User: The target is a VWFA domain-containing protein from Bacillota: MSKTVNIVVDASGSMAEDDKNAVVKYLLNGICNVMGTPGFDDVEFALYQWGQESKKIDNLEKAKIEFAGRSPLSGLEELKQIIDENQTMIFVSDGNFNSGDKAHIKKMSVNIIPIFVGIDANRTILQDIATEKVVYSVTDFMQAVYECV

The starting design is a 124-residue nanobody: QVQLVESGGGLVQAGGSLTLSCVASGRSIRGFPMGWFRQAPGKEREFVAAITARDRKTNYADSVKGRFTISRDDAKNTVYLQMNSLKPEETAVYYCAASVLSGLSTSPDNYNYWGQGTQVTVSS

Co-folded model of the target and the binder:
């Protein structure tokens, strides 16, 4: 049914701490490992950032996500206009966002799979937005991707 | 991993037409956004056309819009560039490229896999 996996990265300033900003490289490696292989031969990936600038990312070599400030609610509204809510969303965050944003994040997709980043991640808030109430670690990114298919 | 091989280049008179093909091997390209780029001697590699995987949206450089058509045949693991009304300044090596992220990127930096290129020479 779903043929696109939308990956949204929380680009807030806390995501720059404790090597959390290496997440882009890890995501890229994971995507490169699965694309076009059995089970993923009809799956495409889209990458977005939610932050001071909320936008689609189409340059992996230049995907220098600026992790700064707060990821504003207006950014979620911007992304909602370009993300198909009927596609699975992998949501990458340390959970350090406003609890009031949970309802808005949940409306971004019919299927939300959170990936927590950092030892200090707020897993509870991420579990609250998870469609299946399961949260994956960054090192389990490949498992989260396999659940999308 | 993904190997891309272009073909169909050659010498063509100005105003003529040419179809380039890019055959992929190693993996299915069905989920890959695909693009064509070209590089004339002494110049940087420049965007020509791109096509998305699922919804088949296309993007073209302004200089080729209306004359070139990008298409794909996922069953044959092949991408095409139909070039009509060719001009001498379109003489270049043409490269096929694949991206791992959805989009219609015009930047070579957004493409992860590249072919070896095929020469197109447009005579006056």
């Amino acid at each position: 049914m779903s043929k696109t996996v939308n990956i949204v990265v929380d680009a807030s300033g806390s995501m720059a701490e404790d090597d959390k900003n290496a997440v882009v490289k890890y995501l890229l490696n994971g995507i490169c490992n699965v694309m076009g292989t059995p089970g993923f031969d009809d799956v495409e990936f889209a990458l977005y950032q939610w932050g001071q600038e909320s936008k689609k990312i189409d340059n992996l070599e230049k995907a220098k996500i600026e992790f700064a400030g707060r990821s504003p609610l207006s950014g979620l509204e911007e992304l909602k206009q370009i993300i198909d809510e009927n596609q699975t969303m992998i949501f990458v965050s340390d959970g350090n966002f406003n609890s009031g944003d949970k309802a808005h994040i949940k409306k971004m997709s019919v299927n939300i799979i959170p990936i927590f980043v950092g030892i200090d991640a707020n897993r509870t808030i991420l579990q609250d937005i998870a469609t299946e109430k399961v949260v994956y670690s960054v090192t389990d990114f490949m498992q989260a991707v396999y659940e999308c298919v | 991993q993904v190997q891309l091989v272009e073909s169909g280049g050659g010498l063509v008179q100005a105003g003529g037409s040419l179809t380039l093909s890019c055959v992929a091997s190693g993996r299915s390209i069905r989920g890959f956004p695909m693009g064509w780029f070209r590089q004339a001697p002494g110049k940087e590699r420049e965007f020509v056309a791109a096509i998305t995987a699922r919804d088949r949206k296309t993007n073209y450089a302004d200089s080729v819009k209306g004359r070139f058509t990008i298409s794909r045949d996922d069953a044959k693991n092949t991408v095409y560039l139909q070039m009509n009304s060719l001009k001498p300044e379109e003489t270049a090596v043409y490269y096929c490229a694949a991206s791992v992220l959805s989009g219609l990127s015009t930047s070579p930096d957004n493409y992860n896999y590249w072919g070896q290129g095929t020469q197109v020479t447009v005579s006056s």

How does it sit on the target?

Model: CDR1 lies against target C32, M35, G36 and D41, while CDR2 reaches target K3 and E44. CDR3 covers a hydrophobic patch that includes target M35, F45, L47 and L60, and meets the charged K56, D58 and K62 nearby. Numbering is sequential along each chain, not an antibody scheme. All structures and binding outcomes here are computed rather than measured.

User: The first round pairs S28G with G31R in CDR1. What happens?

Model: Binder S28 hydrogen-bonds to the backbone of target G36 and D41, and G31 grazes target M35, D41, V43 and E44. Together the swaps are predicted to impair binding severely. The variant has no reliable pose, so the starting design stays. Losing the serine hydroxyl or crowding in an arginine could each be responsible.

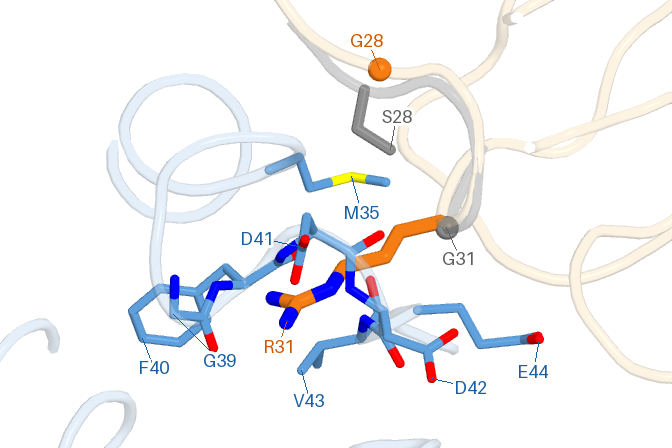
S28G and G31R on the earlier pose near target M35, D41 and E44, with old side chains gray, new ones orange and target residues blue. Only one of the repeated predictions is pictured each time, with dashes for its possible hydrogen bonds; the text goes by what most predictions agree on, which may be fewer bonds.

User: What about R27D?

Model: Binder R27 hydrogen-bonds to the backbone of target C32 and M35 and rests on G36. This swap is predicted to impair binding greatly, leaving no dependable pose. Arginine can donate hydrogen bonds to backbone carbonyls near the end of the target's helix, which a short, negative aspartate presumably cannot replace.

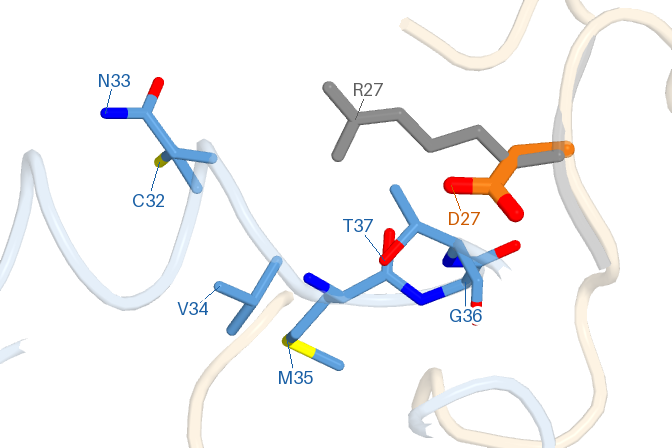
R27D overlaid on the earlier pose, beside target C32, M35 and G36.

User: And N110D, in CDR3?

Model: Binder N110 lies against target D58. Aspartate here is predicted to impair binding sharply, and the nanobody's placement becomes uncertain. The shape hardly changes, so repulsion from D58 or loss of the neutral amide is a likely cause.

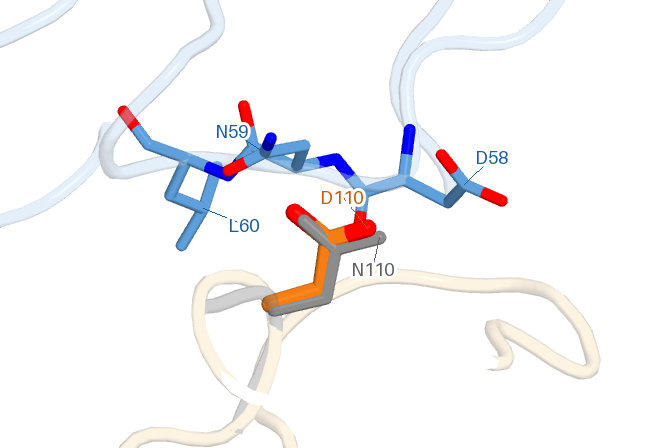
N110D on the earlier pose, with target D58, N59 and L60.

User: What if N110K comes with S107R?

Model: Binder S107 has no consistent target contact, while N110 sits against target D58. The pair is predicted to impair binding heavily, and no clear pose emerges. Opposite charge is apparently not enough. Position 110 may prefer a compact, neutral side chain, though S107R could also be at fault.

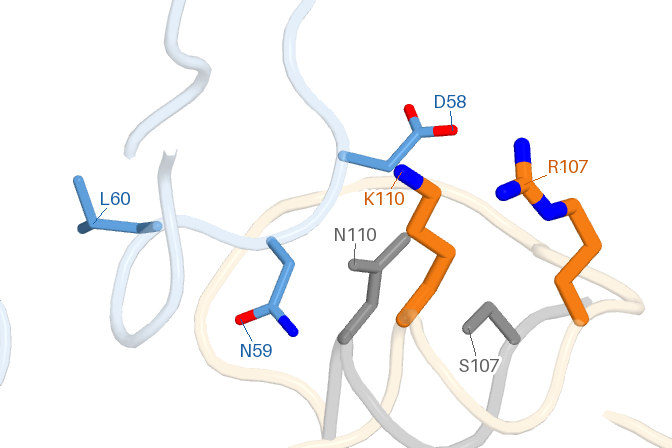
N110K and S107R, shown with target D58, N59 and L60.

User: How does S102K fare?

Model: Binder S102 makes a backbone-to-backbone hydrogen bond with target F45, in a strand, and also bonds to target K56. Lysine is predicted to impair binding by a wide margin. There is no trustworthy pose to inspect, but a long, positive side chain might crowd the strand or repel K56.

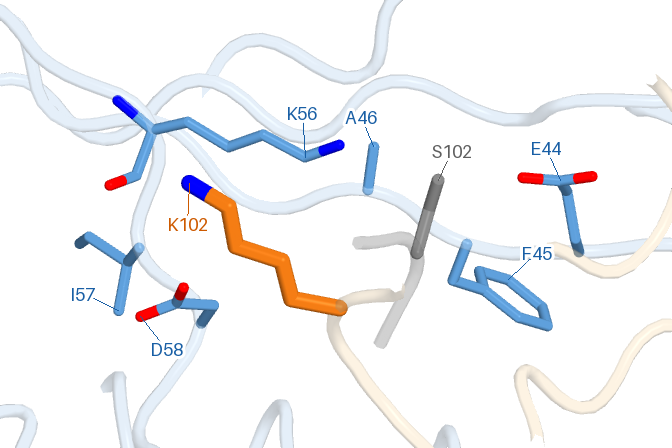
S102K placed on the earlier pose, among target F45, K56 and D58.

User: What do R30G and L101F do together?

Model: Binder R30 only brushes target D41 and D42, while L101 nestles against target F45, L47 and L60. The combination is predicted to impair binding, so the starting design remains the best design so far.

G30 gains a backbone hydrogen bond with target D41. F101 keeps leucine's partners, adds target C32 and bonds through its backbone to target K56. However, neighboring binder S102 loses its hydrogen bonds to F45 and K56 and rests on target D58 instead. The larger ring may shift the loop off the strand, although neither swap is tested alone.

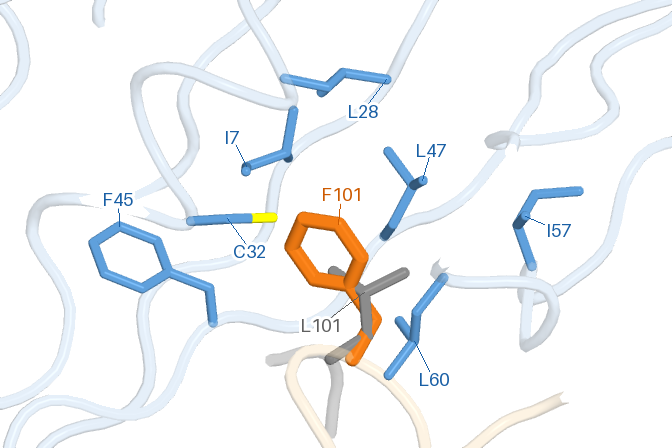
L101F among target C32, F45, L47 and L60.

User: What about G31Y alone?

Model: Binder G31 sits just within reach of target M35, D41, V43 and E44. Tyrosine is predicted to impair binding drastically, with no settled pose. The space is probably too tight for a large side chain, which would also fit the round containing G31R.

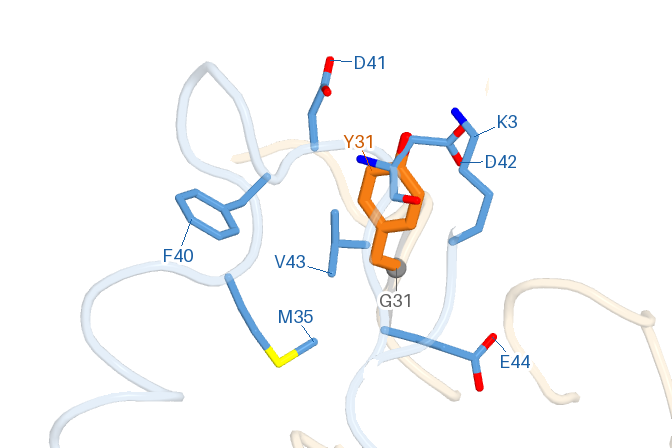
G31Y on the earlier pose, facing target M35, D41, V43 and E44.

User: And G103W?

Model: Binder G103 makes only glancing contact with target K56. The swap is predicted to impair binding severely, and the complex cannot be modelled with confidence. The loop may have no room for a side chain here, or may need a backbone shape that glycine adopts most easily.

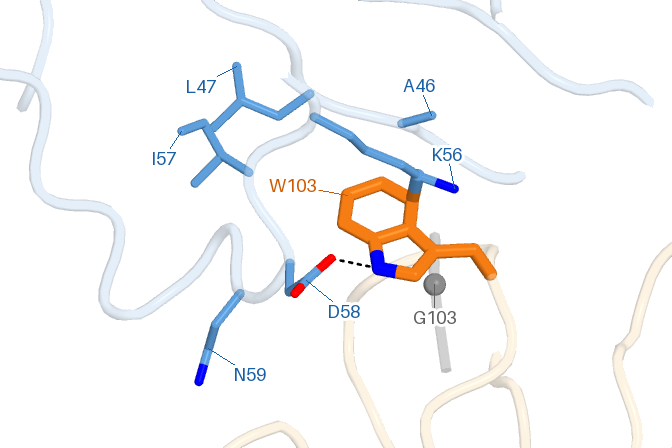
G103W with target L47, K56 and D58.

User: What does S99R do?

Model: Binder S99 lightly touches target M35. Arginine is predicted to improve binding, and this becomes the best design so far. R99 forms a salt bridge with target D58 and hydrogen-bonds to its backbone. Elsewhere, binder R30 gains a salt bridge with target D42, while S102 loses a hydrogen bond to target K56. The benefit probably comes from arginine having the length and charge to engage D58.

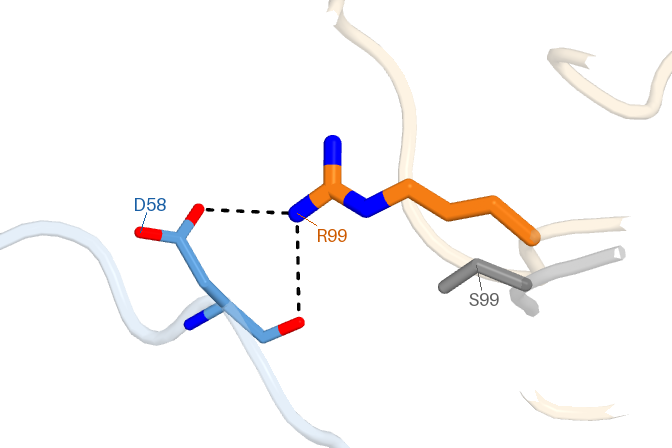
S99R beside target D58.

User: With R99 carried forward, what about S28D?

Model: Binder S28 pairs its backbone with that of target G36. Aspartate is predicted to impair binding greatly, and no reliable pose remains. A backbone bond needs no particular side chain, so the trouble may be the negative charge arriving near target D41.

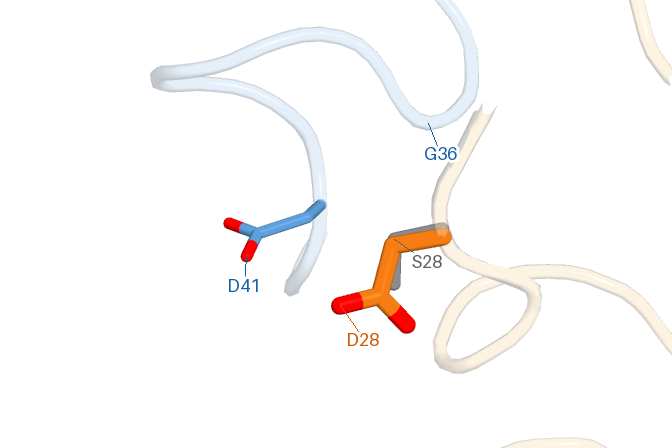
S28D overlaid on the earlier pose, near target G36 and D41.

User: And A53R, in CDR2?

Model: Binder A53 rests against target E44. This swap is predicted to impair binding and is not kept. Yet R53 forms salt bridges with target D42 and E44, bonds to the D42 backbone and touches target S2. These favorable-looking contacts do not explain the result.

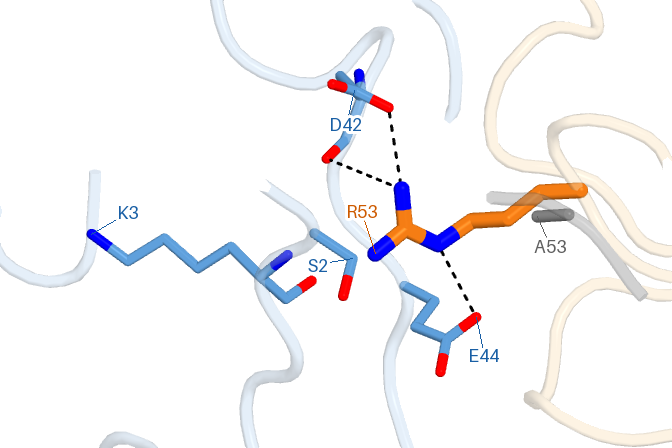
A53R with target S2, K3, D42 and E44.

User: What happens when S28T and S102K are combined?

Model: Binder S28 bonds to the backbone of target G36, and S102 bonds to target F45 and K56. The two swaps are predicted to impair binding strongly, leaving the pose unresolved. S102K did as much alone, so this round says little about threonine at 28.

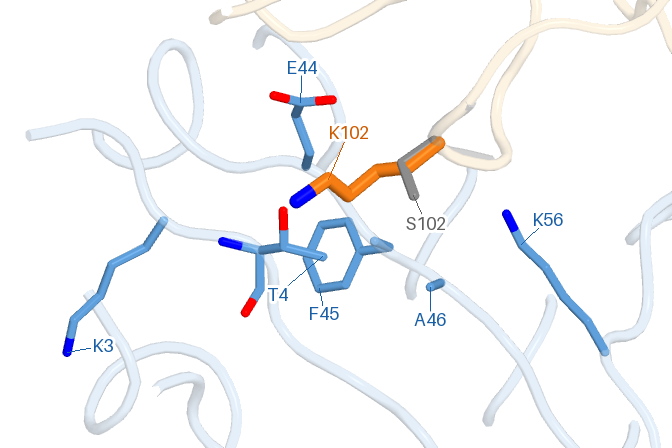
S102K on the earlier pose, near target E44, F45 and K56.

User: How about G103S?

Model: Binder G103 still just skims target K56. Even serine is predicted to impair binding severely, with no convincing placement. Since small and large replacements fare alike, a need for glycine's backbone freedom, or for no side chain at all, looks more likely.

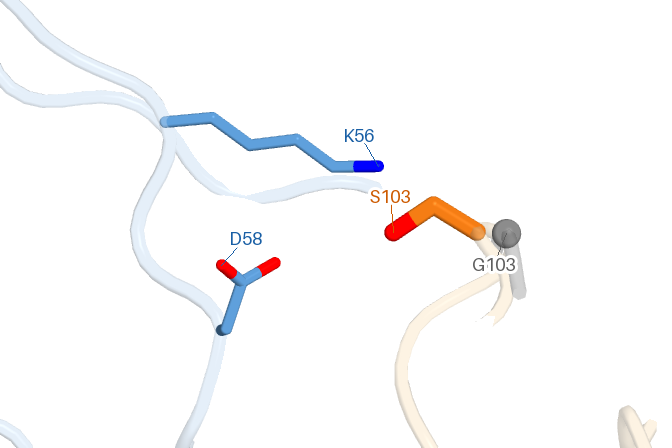
G103S set on the earlier pose, beside target K56 and D58.

User: What does N112T do?

Model: Binder N112 has only faint contact with target E61. Threonine is predicted to improve binding, and it joins R99 in the best design so far. T112 itself merely grazes target C32. Binder R27 gains contact with target T37, V100 trades target C32 for I31, and L101 loses target L60. The effect may be an indirect resettling of the loops, as the direct contacts do not account for it.

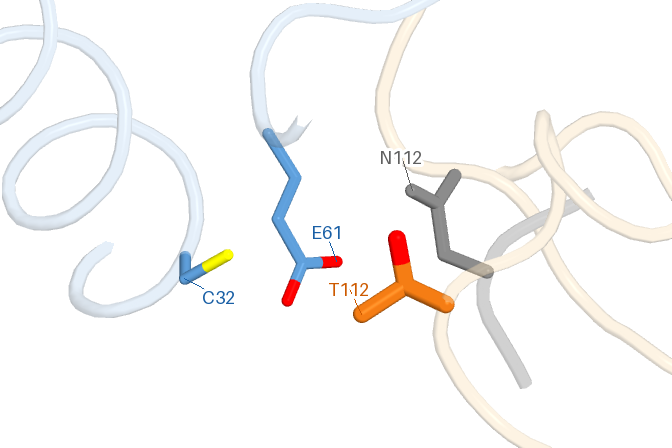
N112T with target C32 and E61.

User: And R99M together with L101E?

Model: Binder R99 holds target D58 by a salt bridge and a hydrogen bond, though it lies near the positive target K56. L101 presses against target F45, L47 and D58. Replacing both is predicted to impair binding heavily, and the variant, which has no dependable pose, is dropped. It removes the salt-bridging charge and puts an acid against a hydrophobic patch, and either might suffice.

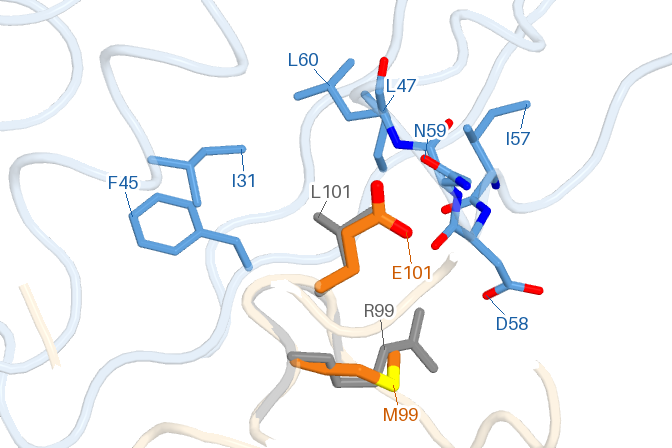
R99M and L101E on the earlier pose, with target F45, L47 and D58.

User: What about S28T with G31S?

Model: Binder S28 bonds to the backbone of target G36 and leans on D41, while G31 hardly engages target M35, D41, V43 and E44. This pair is predicted to improve binding, and both swaps are kept. T28 retains the backbone pairing with G36 and adds a side-chain hydrogen bond to that backbone. S31 rests on target D42 and bonds to the backbone of target V43. Small hydroxyl side chains seem to reach exposed backbone without crowding it, though the credit cannot be divided between them.

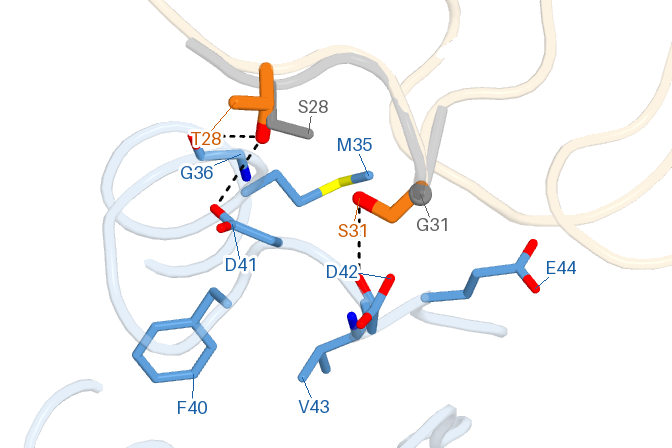
S28T and G31S beside target G36, D41, D42 and V43.

User: Which design comes out best overall?

Model: The one carrying S28T, G31S, S99R and N112T, a set that is predicted to improve binding greatly over the start and gives a confidently modelled interface: QVQLVESGGGLVQAGGSLTLSCVASGRTIRSFPMGWFRQAPGKEREFVAAITARDRKTNYADSVKGRFTISRDDAKNTVYLQMNSLKPEETAVYYCAARVLSGLSTSPDNYTYWGQGTQVTVSS

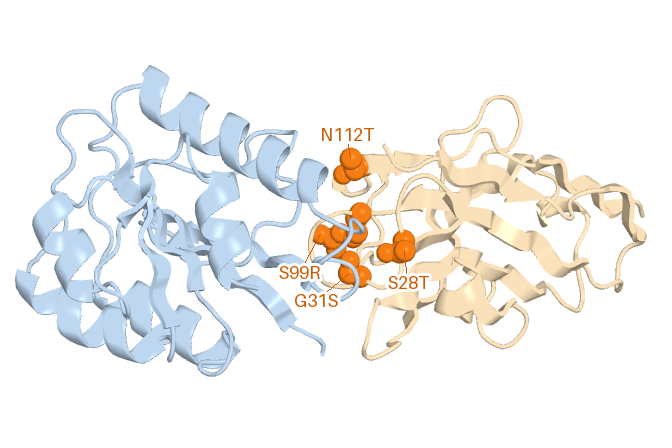
The whole final complex, with the target pale blue, the binder pale orange and side chains that differ from the start as orange spheres.

User: So what does this target want from a binder?

Model: The predictions favor hydrogen bonds to exposed target backbone around a hydrophobic center. In CDR1, that means arginine at 27 for target C32 and M35, and small hydroxyl residues at 28 and 31 for target G36 and V43. Binder R30 and R54 meet the target's acidic D41, D42 and E44.

In CDR3, they favor keeping aliphatic V100 and L101 over target I31, M35, F45 and L47, with serine at 102 paired to the F45 backbone and glycine at 103. Target D58 is best served by arginine at 99 and neutral asparagine at 110, while threonine at 112 seems to help indirectly.

They disfavor aspartate at 27, 28 or 110, bulk at 31, lysine at 102 and replacing G103. Paired swaps also cast doubt on an aromatic or acidic residue at 101. Alanine is preferred to arginine at 53, so extra salt bridges alone do not ensure better predicted binding.